Substitutions in a minibinder against a DUF4019 domain

The chemical problem at this site is to pair with an exposed β-strand while accommodating the mixture of charged and nonpolar side chains on and around it. The target is a DUF4019 domain-containing protein from a Verrucomicrobiota bacterium, and the binder has 94 residues. Nothing here is measured: all structures and outcomes are computed predictions.

Target sequence: MSYAGIVVALAIYGSAATAFGSDDLTSLKGFEQAFRRAHDSHQPAEMERLVCWDGTTSKMRKDMREALRESIRYPIDAIAIYPYAIEARVNGPLKHPNIKPASVFNVRYFSGKEEGHRMIVETRYIIGKKDGRFQFVVGSRRPLSFTHLE

Starting binder: MDKEITIVIPPGEETGKAVIIKIIDEKGRSSSPRVRPVPGSTYIHVVEIEPDIKSVIVEIYVNGKKVASIELPLSPEPATYEINDLIEEAKRRS

A model of the two together, with the target as the first chain:
């Protein structure tokens, strides 16, 4: 049976690189490395593997997938990980999390430079631990005041 | 030293889908930074702008509709605004 073209050749060239496909989601450092690898792959499916989908609606899943797919378009500038309790005190707790929040996973993206403007975006993801493994937490919705603008 | 304006978007279903923020400076230059927030996450836009700019116009669009347009001063001290506060202030000024 012949190997299919480019995929087989890349596997042969990257025999040491296939060892890098193993992620350690049991530690914060391992989760960060898995996130960076998934982000650098530019494959939305790799990002989706880091999410806890338990108890999510179809709308929550669609919104999360769209956000993750868009985020891989931008270089990571910095990642900071800190206790969730700090964020919950400052900016309010996540409503109805699908797993218990443990940490803030703050990602700072370089969004670009346009016409004398340098743009940075920070997304404060929430991560929690389920069965010993870190995953992105998906929270429930809350009403926004935007409904009063009509 | 560049001036900085930060706009915080709290977690919310509506915020995550179609919020567009456009920053327009005194020289007519504009930018619209984009990374969609994830459900349940705080989303933060930081825009660094040349130090000779004294003010910006912030336009906020929700589902393609401009819901706010507000002029904000820029000073050497960084300023942070919550998006709902900007929308309410724009309504007060109109």
């Amino acid at each position: 049976m012949s190997y299919a073209g480019i995929v087989v050749a890349l596997a042969i060239y990257g025999s040491a690189a296939t060892a890098f496909g193993s992620d350690d989601l049991t530690s914060l450092k391992g989760f960060e490395q898995a996130f960076r690898r998934a982000h650098d792959s530019h494959q939305p499916a790799e990002m989706e593997r880091l999410v806890c989908w338990d108890g999510t609606t179809s709308k929550m899943r669609k919104d999360m997938r769209e956000a993750l797919r868009e985020s891989i378009r931008y270089p990571i500038d910095a990642i900071a990980i800190y206790p969730y309790a700090i964020e919950a005190r400052v900016n309010g707790p996540l409503k109805h999390p699908n797993i218990k929040p443990a940490s803030v996973f703050n990602v700072r993206y370089f969004s670009g430079k346009e016409e004398g403007h340098r743009m940075i975006v920070e997304t404060r993801y929430i991560i929690g631990k389920k069965d010993g493994r870190f995953q992105f937490v998906v929270g429930s919705r809350r009403p926004l005041s935007f409904t009063h603008l009509e | 030293m560049d001036k900085e304006i930060t706009i915080v978007i709290p977690p919310g279903e509506e915020t995550g889908k179609a919020v567009i923020i456009k920053i327009i400076d005194e020289k007519g230059r504009s930018s619209s930074p984009r990374v969609r927030p994830v459900p349940g996450s705080t989303y933060i836009h930081v825009v660094e702008i040349e130090p000779d700019i004294k003010s910006v116009i912030v336009e906020i669009y929700v589902n393609g509709k401009k819901v706010a347009s507000i002029e904000l001063p820029l000073s050497p001290e960084p300023a942070t605004y919550e998006i709902n506060d900007l929308i309410e202030e724009a309504k007060r000024r109109s």

In the starting model, the binder's fourth strand (residues 41–49) forms backbone hydrogen bonds with target R118, I120, E122 and R124. The preceding binder loop lies against a target helix bearing D63, M64, A67 and E70. Binder I23, D25 and S31 gather around target H117, and the binder's helix meets target F146 and L149. Each design is made from, and compared with, the template, meaning the best sequence up to that point. Substitutions always refer to the binder.

Design 1. The pair T15->V and V46->I is a predicted gain for binding. Loop position 15 has no persistent target contact with either residue. On the pairing strand, I46 keeps the backbone hydrogen bond and side-chain contact with target I120 and also reaches target E122. Isoleucine retains the β-branching that suits a strand while covering more surface, a plausible benefit, although neither substitution is tested alone. Both are carried into the template.

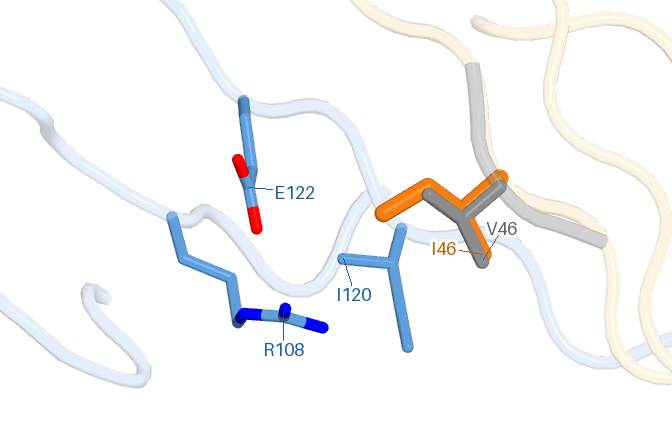
V46->I near target R108, I120 and E122, with the old side chain in gray, the new one in orange and target residues in blue. Only one of the repeated predictions is pictured each time, with dashes for its possible hydrogen bonds; only those that persist from model to model count as bonds in the text.

Design 2. Under V47->W, predicted binding to the target is essentially unaffected. This strand position exchanges a contact with target H117 for one with target M119, and binder P33 gains contacts with target M119 and V121. The large indole appears to be accommodated, trading one contact for another without net benefit. The template keeps V47.

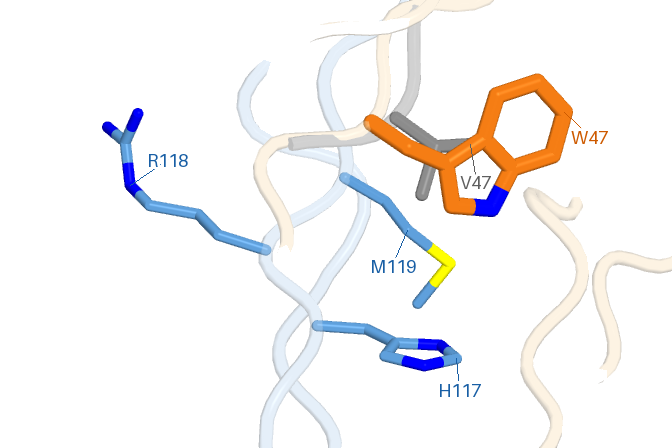
V47->W with target H117, R118 and M119.

Design 3. In this model, D25->Y with I44->H appears to leave the binder far worse at binding the target. Y25, in the second strand, still touches target H117 but loses the hydrogen bond made by aspartate. H44 preserves backbone pairing with target E122 but gives up the side-chain contacts with target E122 and R124, and the binder shifts on the target. Either loss could be responsible, and neither substitution is kept.

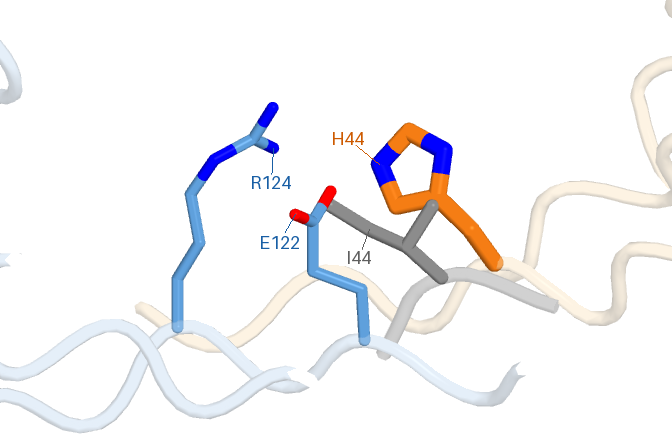
I44->H with target E122 and R124.

Design 4. As for E50->D, the binder is predicted to end up binding worse. Just past the pairing strand, both residues touch target G116 and form a backbone hydrogen bond with it, so the local contacts do not explain the result. Binder R34 loses its salt bridge with target E114, but that also happens in design 2 without a net penalty. E50 stays.

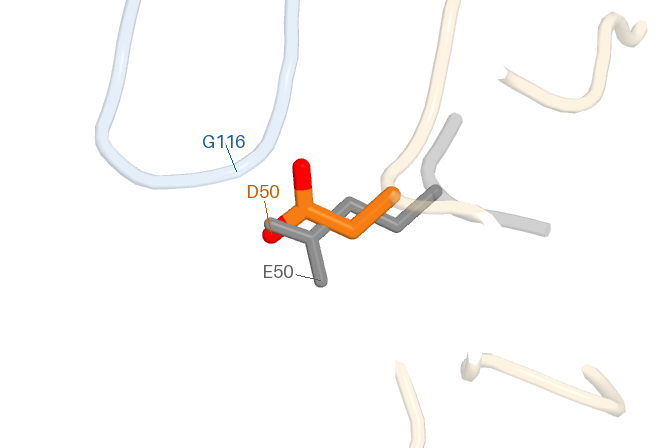
E50->D beside target G116.

Design 5. Combining P39->E and I87->M is a large predicted loss for binding. The variant cannot be placed reliably on the target, so its contacts are unknown. In the template, loop residue P39 rests against target D63 and M64, whereas helix residue I87 only grazes target H148. Replacing a rigid proline with an acid near D63 could loosen the loop and introduce repulsion, but an effect of M87 cannot be excluded. The template is unchanged.

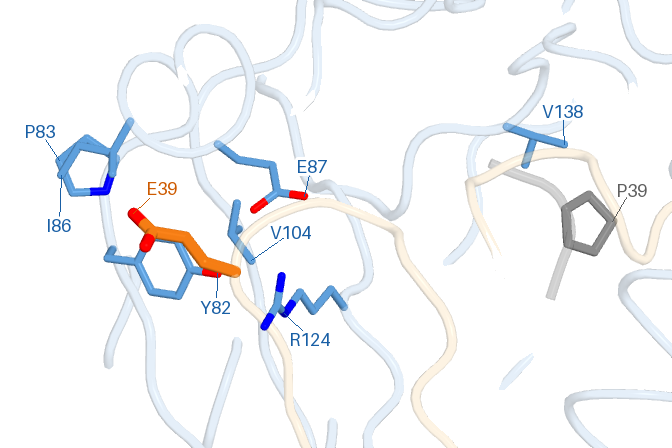
P39->E, with the variant superposed on the template's pose, shown with target residues including E87, V104, R124 and V138.

Design 6. Under S31->D, modelled binding is much worse. S31, in the third strand, hydrogen-bonds to target H117 and touches target E114 and M119. Aspartate remains against H117 and M119 but loses the hydrogen bond and the E114 contact, and binder D25 also loses its hydrogen bond to H117. A second carboxylate so near D25 and the target's acidic loop probably disrupts an arrangement that suits a small, neutral hydroxyl. Serine is retained.

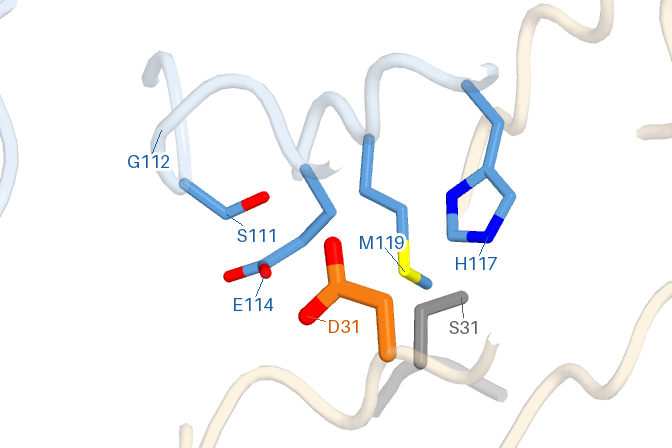
S31->D with target S111, G112, E114, H117 and M119.

Design 7. In this model, E13->G with I44->Y appears to make the binder far poorer at binding the target. Loop residue E13 lies against target R141 and P143, whereas glycine only brushes target K59, R142 and P143. Y44 keeps the isoleucine's contacts with target E122 and R124 and adds a hydrogen bond to R124, so an extra bond does not guarantee improvement. The lost glutamate, a more flexible loop or the bulky ring could each contribute. The pair is discarded.

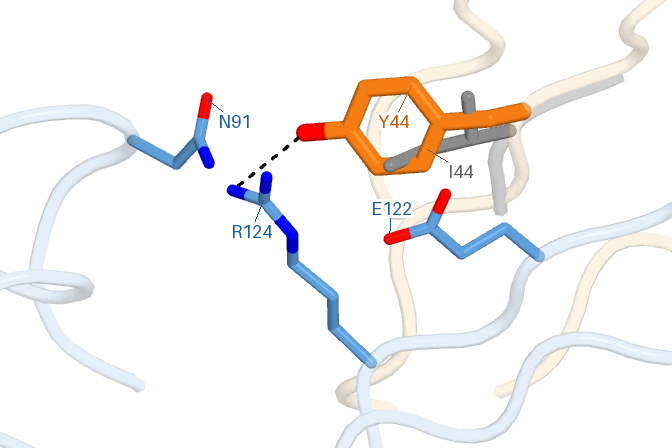
I44->Y with target N91, E122 and R124.

Design 8. As for I9->Y with R36->N, the binder is expected to bind much worse. I9, in the first strand, makes only a marginal contact with target L144, and tyrosine makes no lasting one. Loop residue R36 reaches target A67 and E70, while the shorter, neutral asparagine touches A67 alone. Removing a positive charge beside an acidic helix is a plausible cause, although Y9 might also disturb the binder's own fold. Neither is adopted.

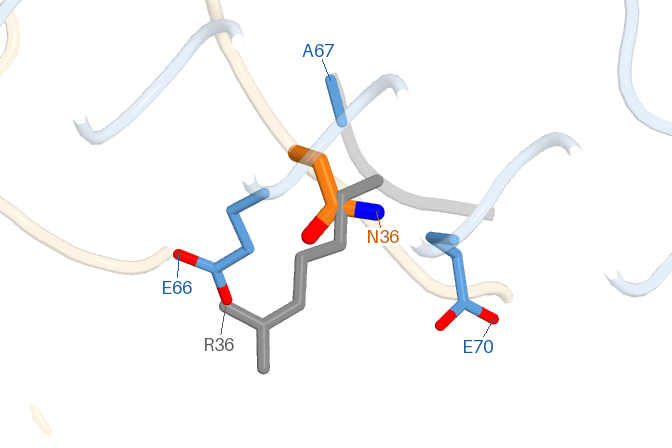
R36->N with target E66, A67 and E70.

Design 9. E48->N is a predicted loss for binding. This strand position keeps its backbone hydrogen bond with target R118 but loses both the salt bridge and the side-chain packing against that arginine. Glutamate evidently offers a charge and reach that asparagine lacks, which suggests that backbone pairing is only part of this position's contribution. E48 remains.

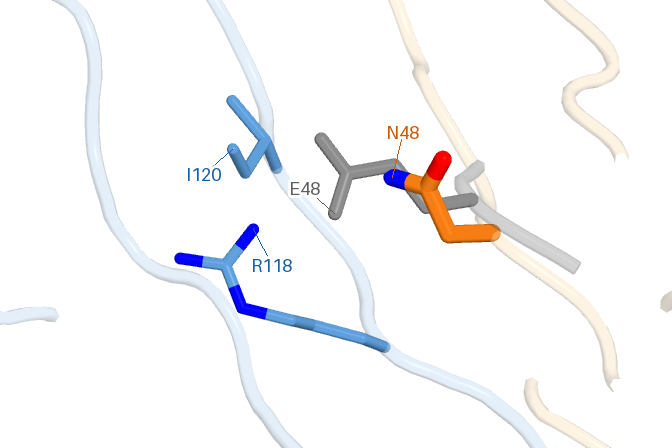
E48->N with target R118 and I120.

Design 10. Under P11->Q and I44->D together, predicted binding is about the same. Loop position 11 stays peripheral, skimming target L94 and R141 instead of R142. D44 keeps the backbone pairing and replaces packing with a salt bridge to target R124, but it also sits close to the like-charged target E122. Attraction and repulsion may roughly cancel, though Q11 could mask an effect. The template stands.

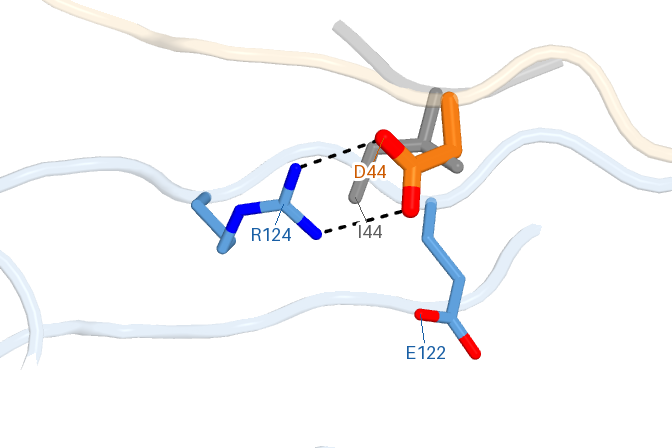
I44->D with target E122 and R124.

Design 11. In this model, V67->I with N84->H appears to leave the binder no better or worse at binding the target. Position 67, in the sixth strand, switches from target L149 to target F146. In the binder's helix, H84 makes fuller contact with target S145 than asparagine does. These adjustments along the target's C-terminal segment bring no evident net benefit and are not carried forward.

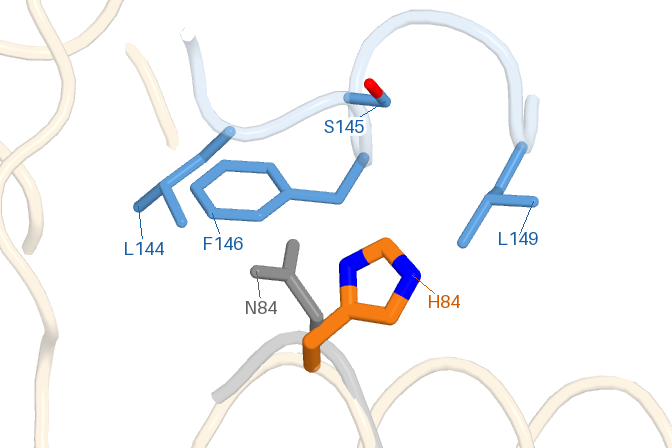
N84->H with target L144, S145, F146 and L149.

Design 12. With V47->L and V67->L, the binder ends up binding worse in the prediction. L47 still touches target H117 and L67 still touches target L149, so their contacts offer no explanation. Both substitutions remove β-branching from a strand, but W47 does so without penalty in design 2, and branching therefore cannot be a strict requirement at position 47. Both valines stay.

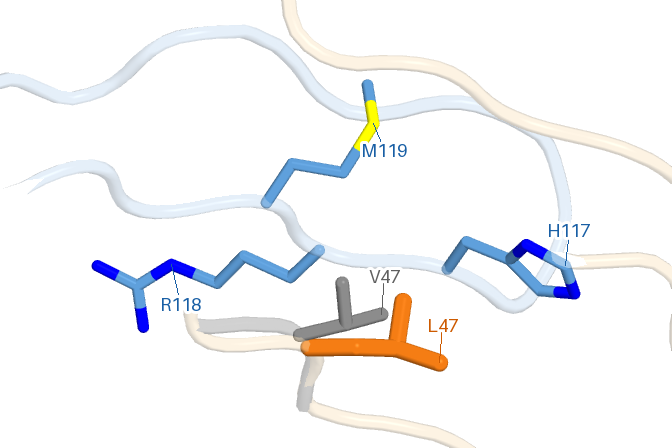
V47->L with target H117, R118 and M119.

Design 13. P11->V is a loss for modelled binding. Proline has only a glancing contact with target R142, valine has no stable one, and nearby binder E13 loses its contact with target P143. A change in loop shape is possible, but Q11 is tolerated alongside D44 in design 10, so proline does not appear indispensable and the cause remains unclear. P11 is kept.

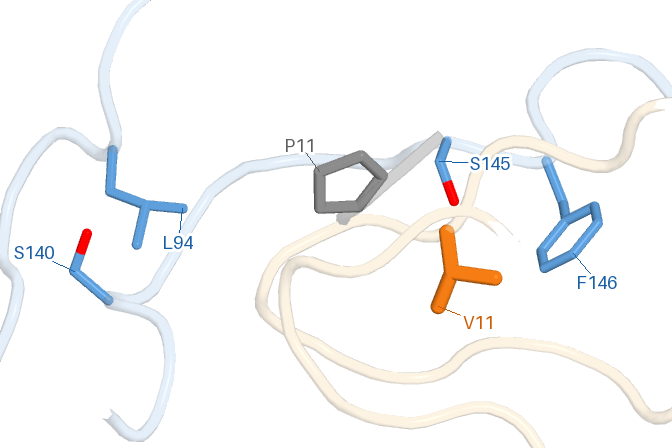
P11->V with target L94, S140, S145 and F146.

Design 14. Under V38->L, binding to the target is predicted to be worse. Loop residue V38 nestles between the target's helix and strand, touching M64, A67, T123 and Y125. Leucine keeps M64 and Y125 and reaches target L68, but loses A67 and T123. Since both residues are nonpolar, shape is the likelier explanation, with the compact valine fitting better. The template keeps V38.

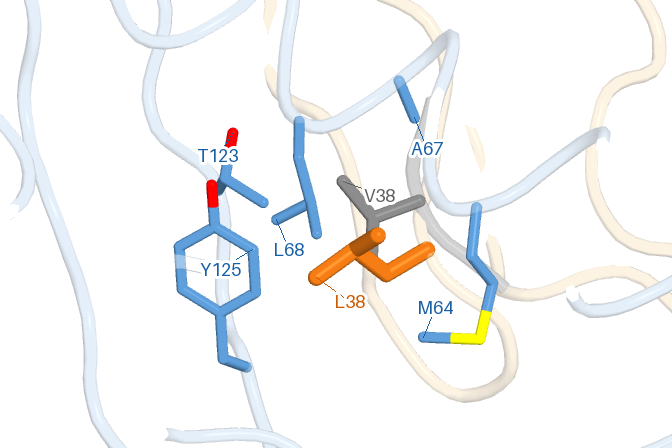
V38->L with target M64, A67, L68, T123 and Y125.

Design 15. In this model, I46->V with E48->G appears to leave the binder worse at binding the target. Both positions maintain their backbone hydrogen bonds, but V46 no longer reaches target E122, and G48 loses the salt bridge and packing with target R118. New salt bridges from binder D2 to target R118 and from binder E82 to target R142 do not make up the difference. The result agrees with design 9, although the reversion at position 46 may share responsibility. Neither substitution is kept.

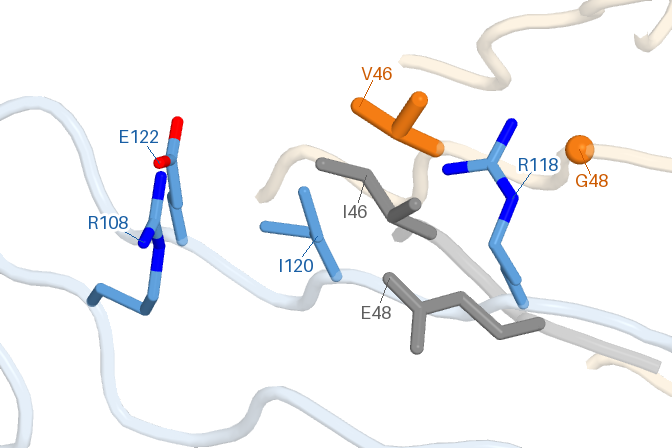
I46->V and E48->G with target R108, R118, I120 and E122.

Design 16. As for S41->I, the binder is predicted to end up binding better. At the start of the pairing strand, serine hydrogen-bonds to the backbone of target R124. Isoleucine gives up that bond and settles against target M64 and Y125, and covering this nonpolar patch probably outweighs the loss. The binder also shifts: its R36 forms a salt bridge with target D63, its V15 reaches target K59, and its E13 leaves target R141 and P143. The gain may therefore partly reflect the new pose. I41 enters the template.

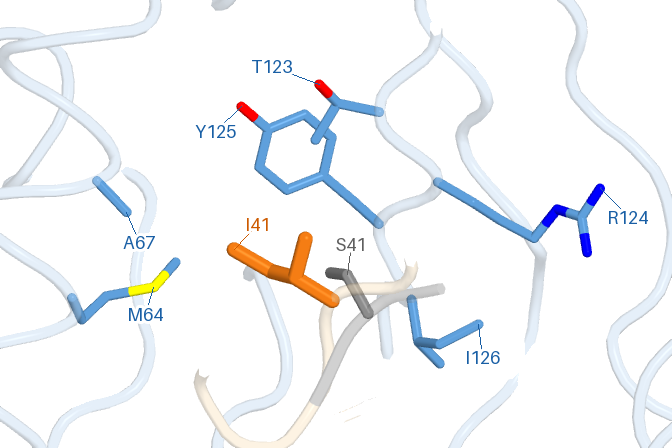
S41->I with target M64, A67, T123, R124, Y125 and I126.

Design 16 is the best overall. It carries T15->V, S41->I and V46->I, has a confidently modelled interface, and is predicted to bind far better than the starting binder.

Final binder: MDKEITIVIPPGEEVGKAVIIKIIDEKGRSSSPRVRPVPGITYIHIVEIEPDIKSVIVEIYVNGKKVASIELPLSPEPATYEINDLIEEAKRRS

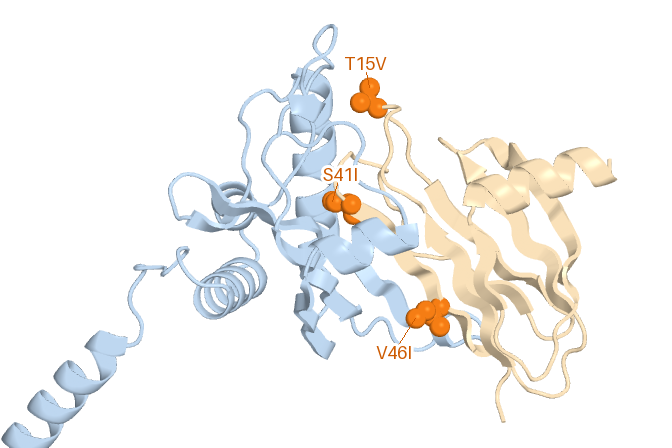
The final complex, with the target in pale blue, the binder in pale orange and the side chains that differ from the start as orange spheres.

The predictions favor a binder strand paired with target R118, I120, E122 and R124 through binder positions 48, 46, 44 and 42. Along it, they favor glutamate at 48 opposite target R118, and isoleucine at 46, with the caveat that I46 arrives together with V15. Position 44 retains isoleucine; aspartate is tolerated in one combination, while histidine and tyrosine occur only in pairs that fare much worse.

Around target M64, the predictions favor nonpolar side chains of suitable shape: isoleucine at binder 41 and valine rather than leucine at 38. Paired substitutions more tentatively support P39, R36 against the acidic target helix, and D25 at target H117. The single substitutions best avoided are aspartate at binder 31 or 50, asparagine at 48, leucine at 38 and valine at 11. Extra bulk at binder 47 brings no predicted gain, nor do the tested changes facing target S145–L149, a segment that is absent from the final interface.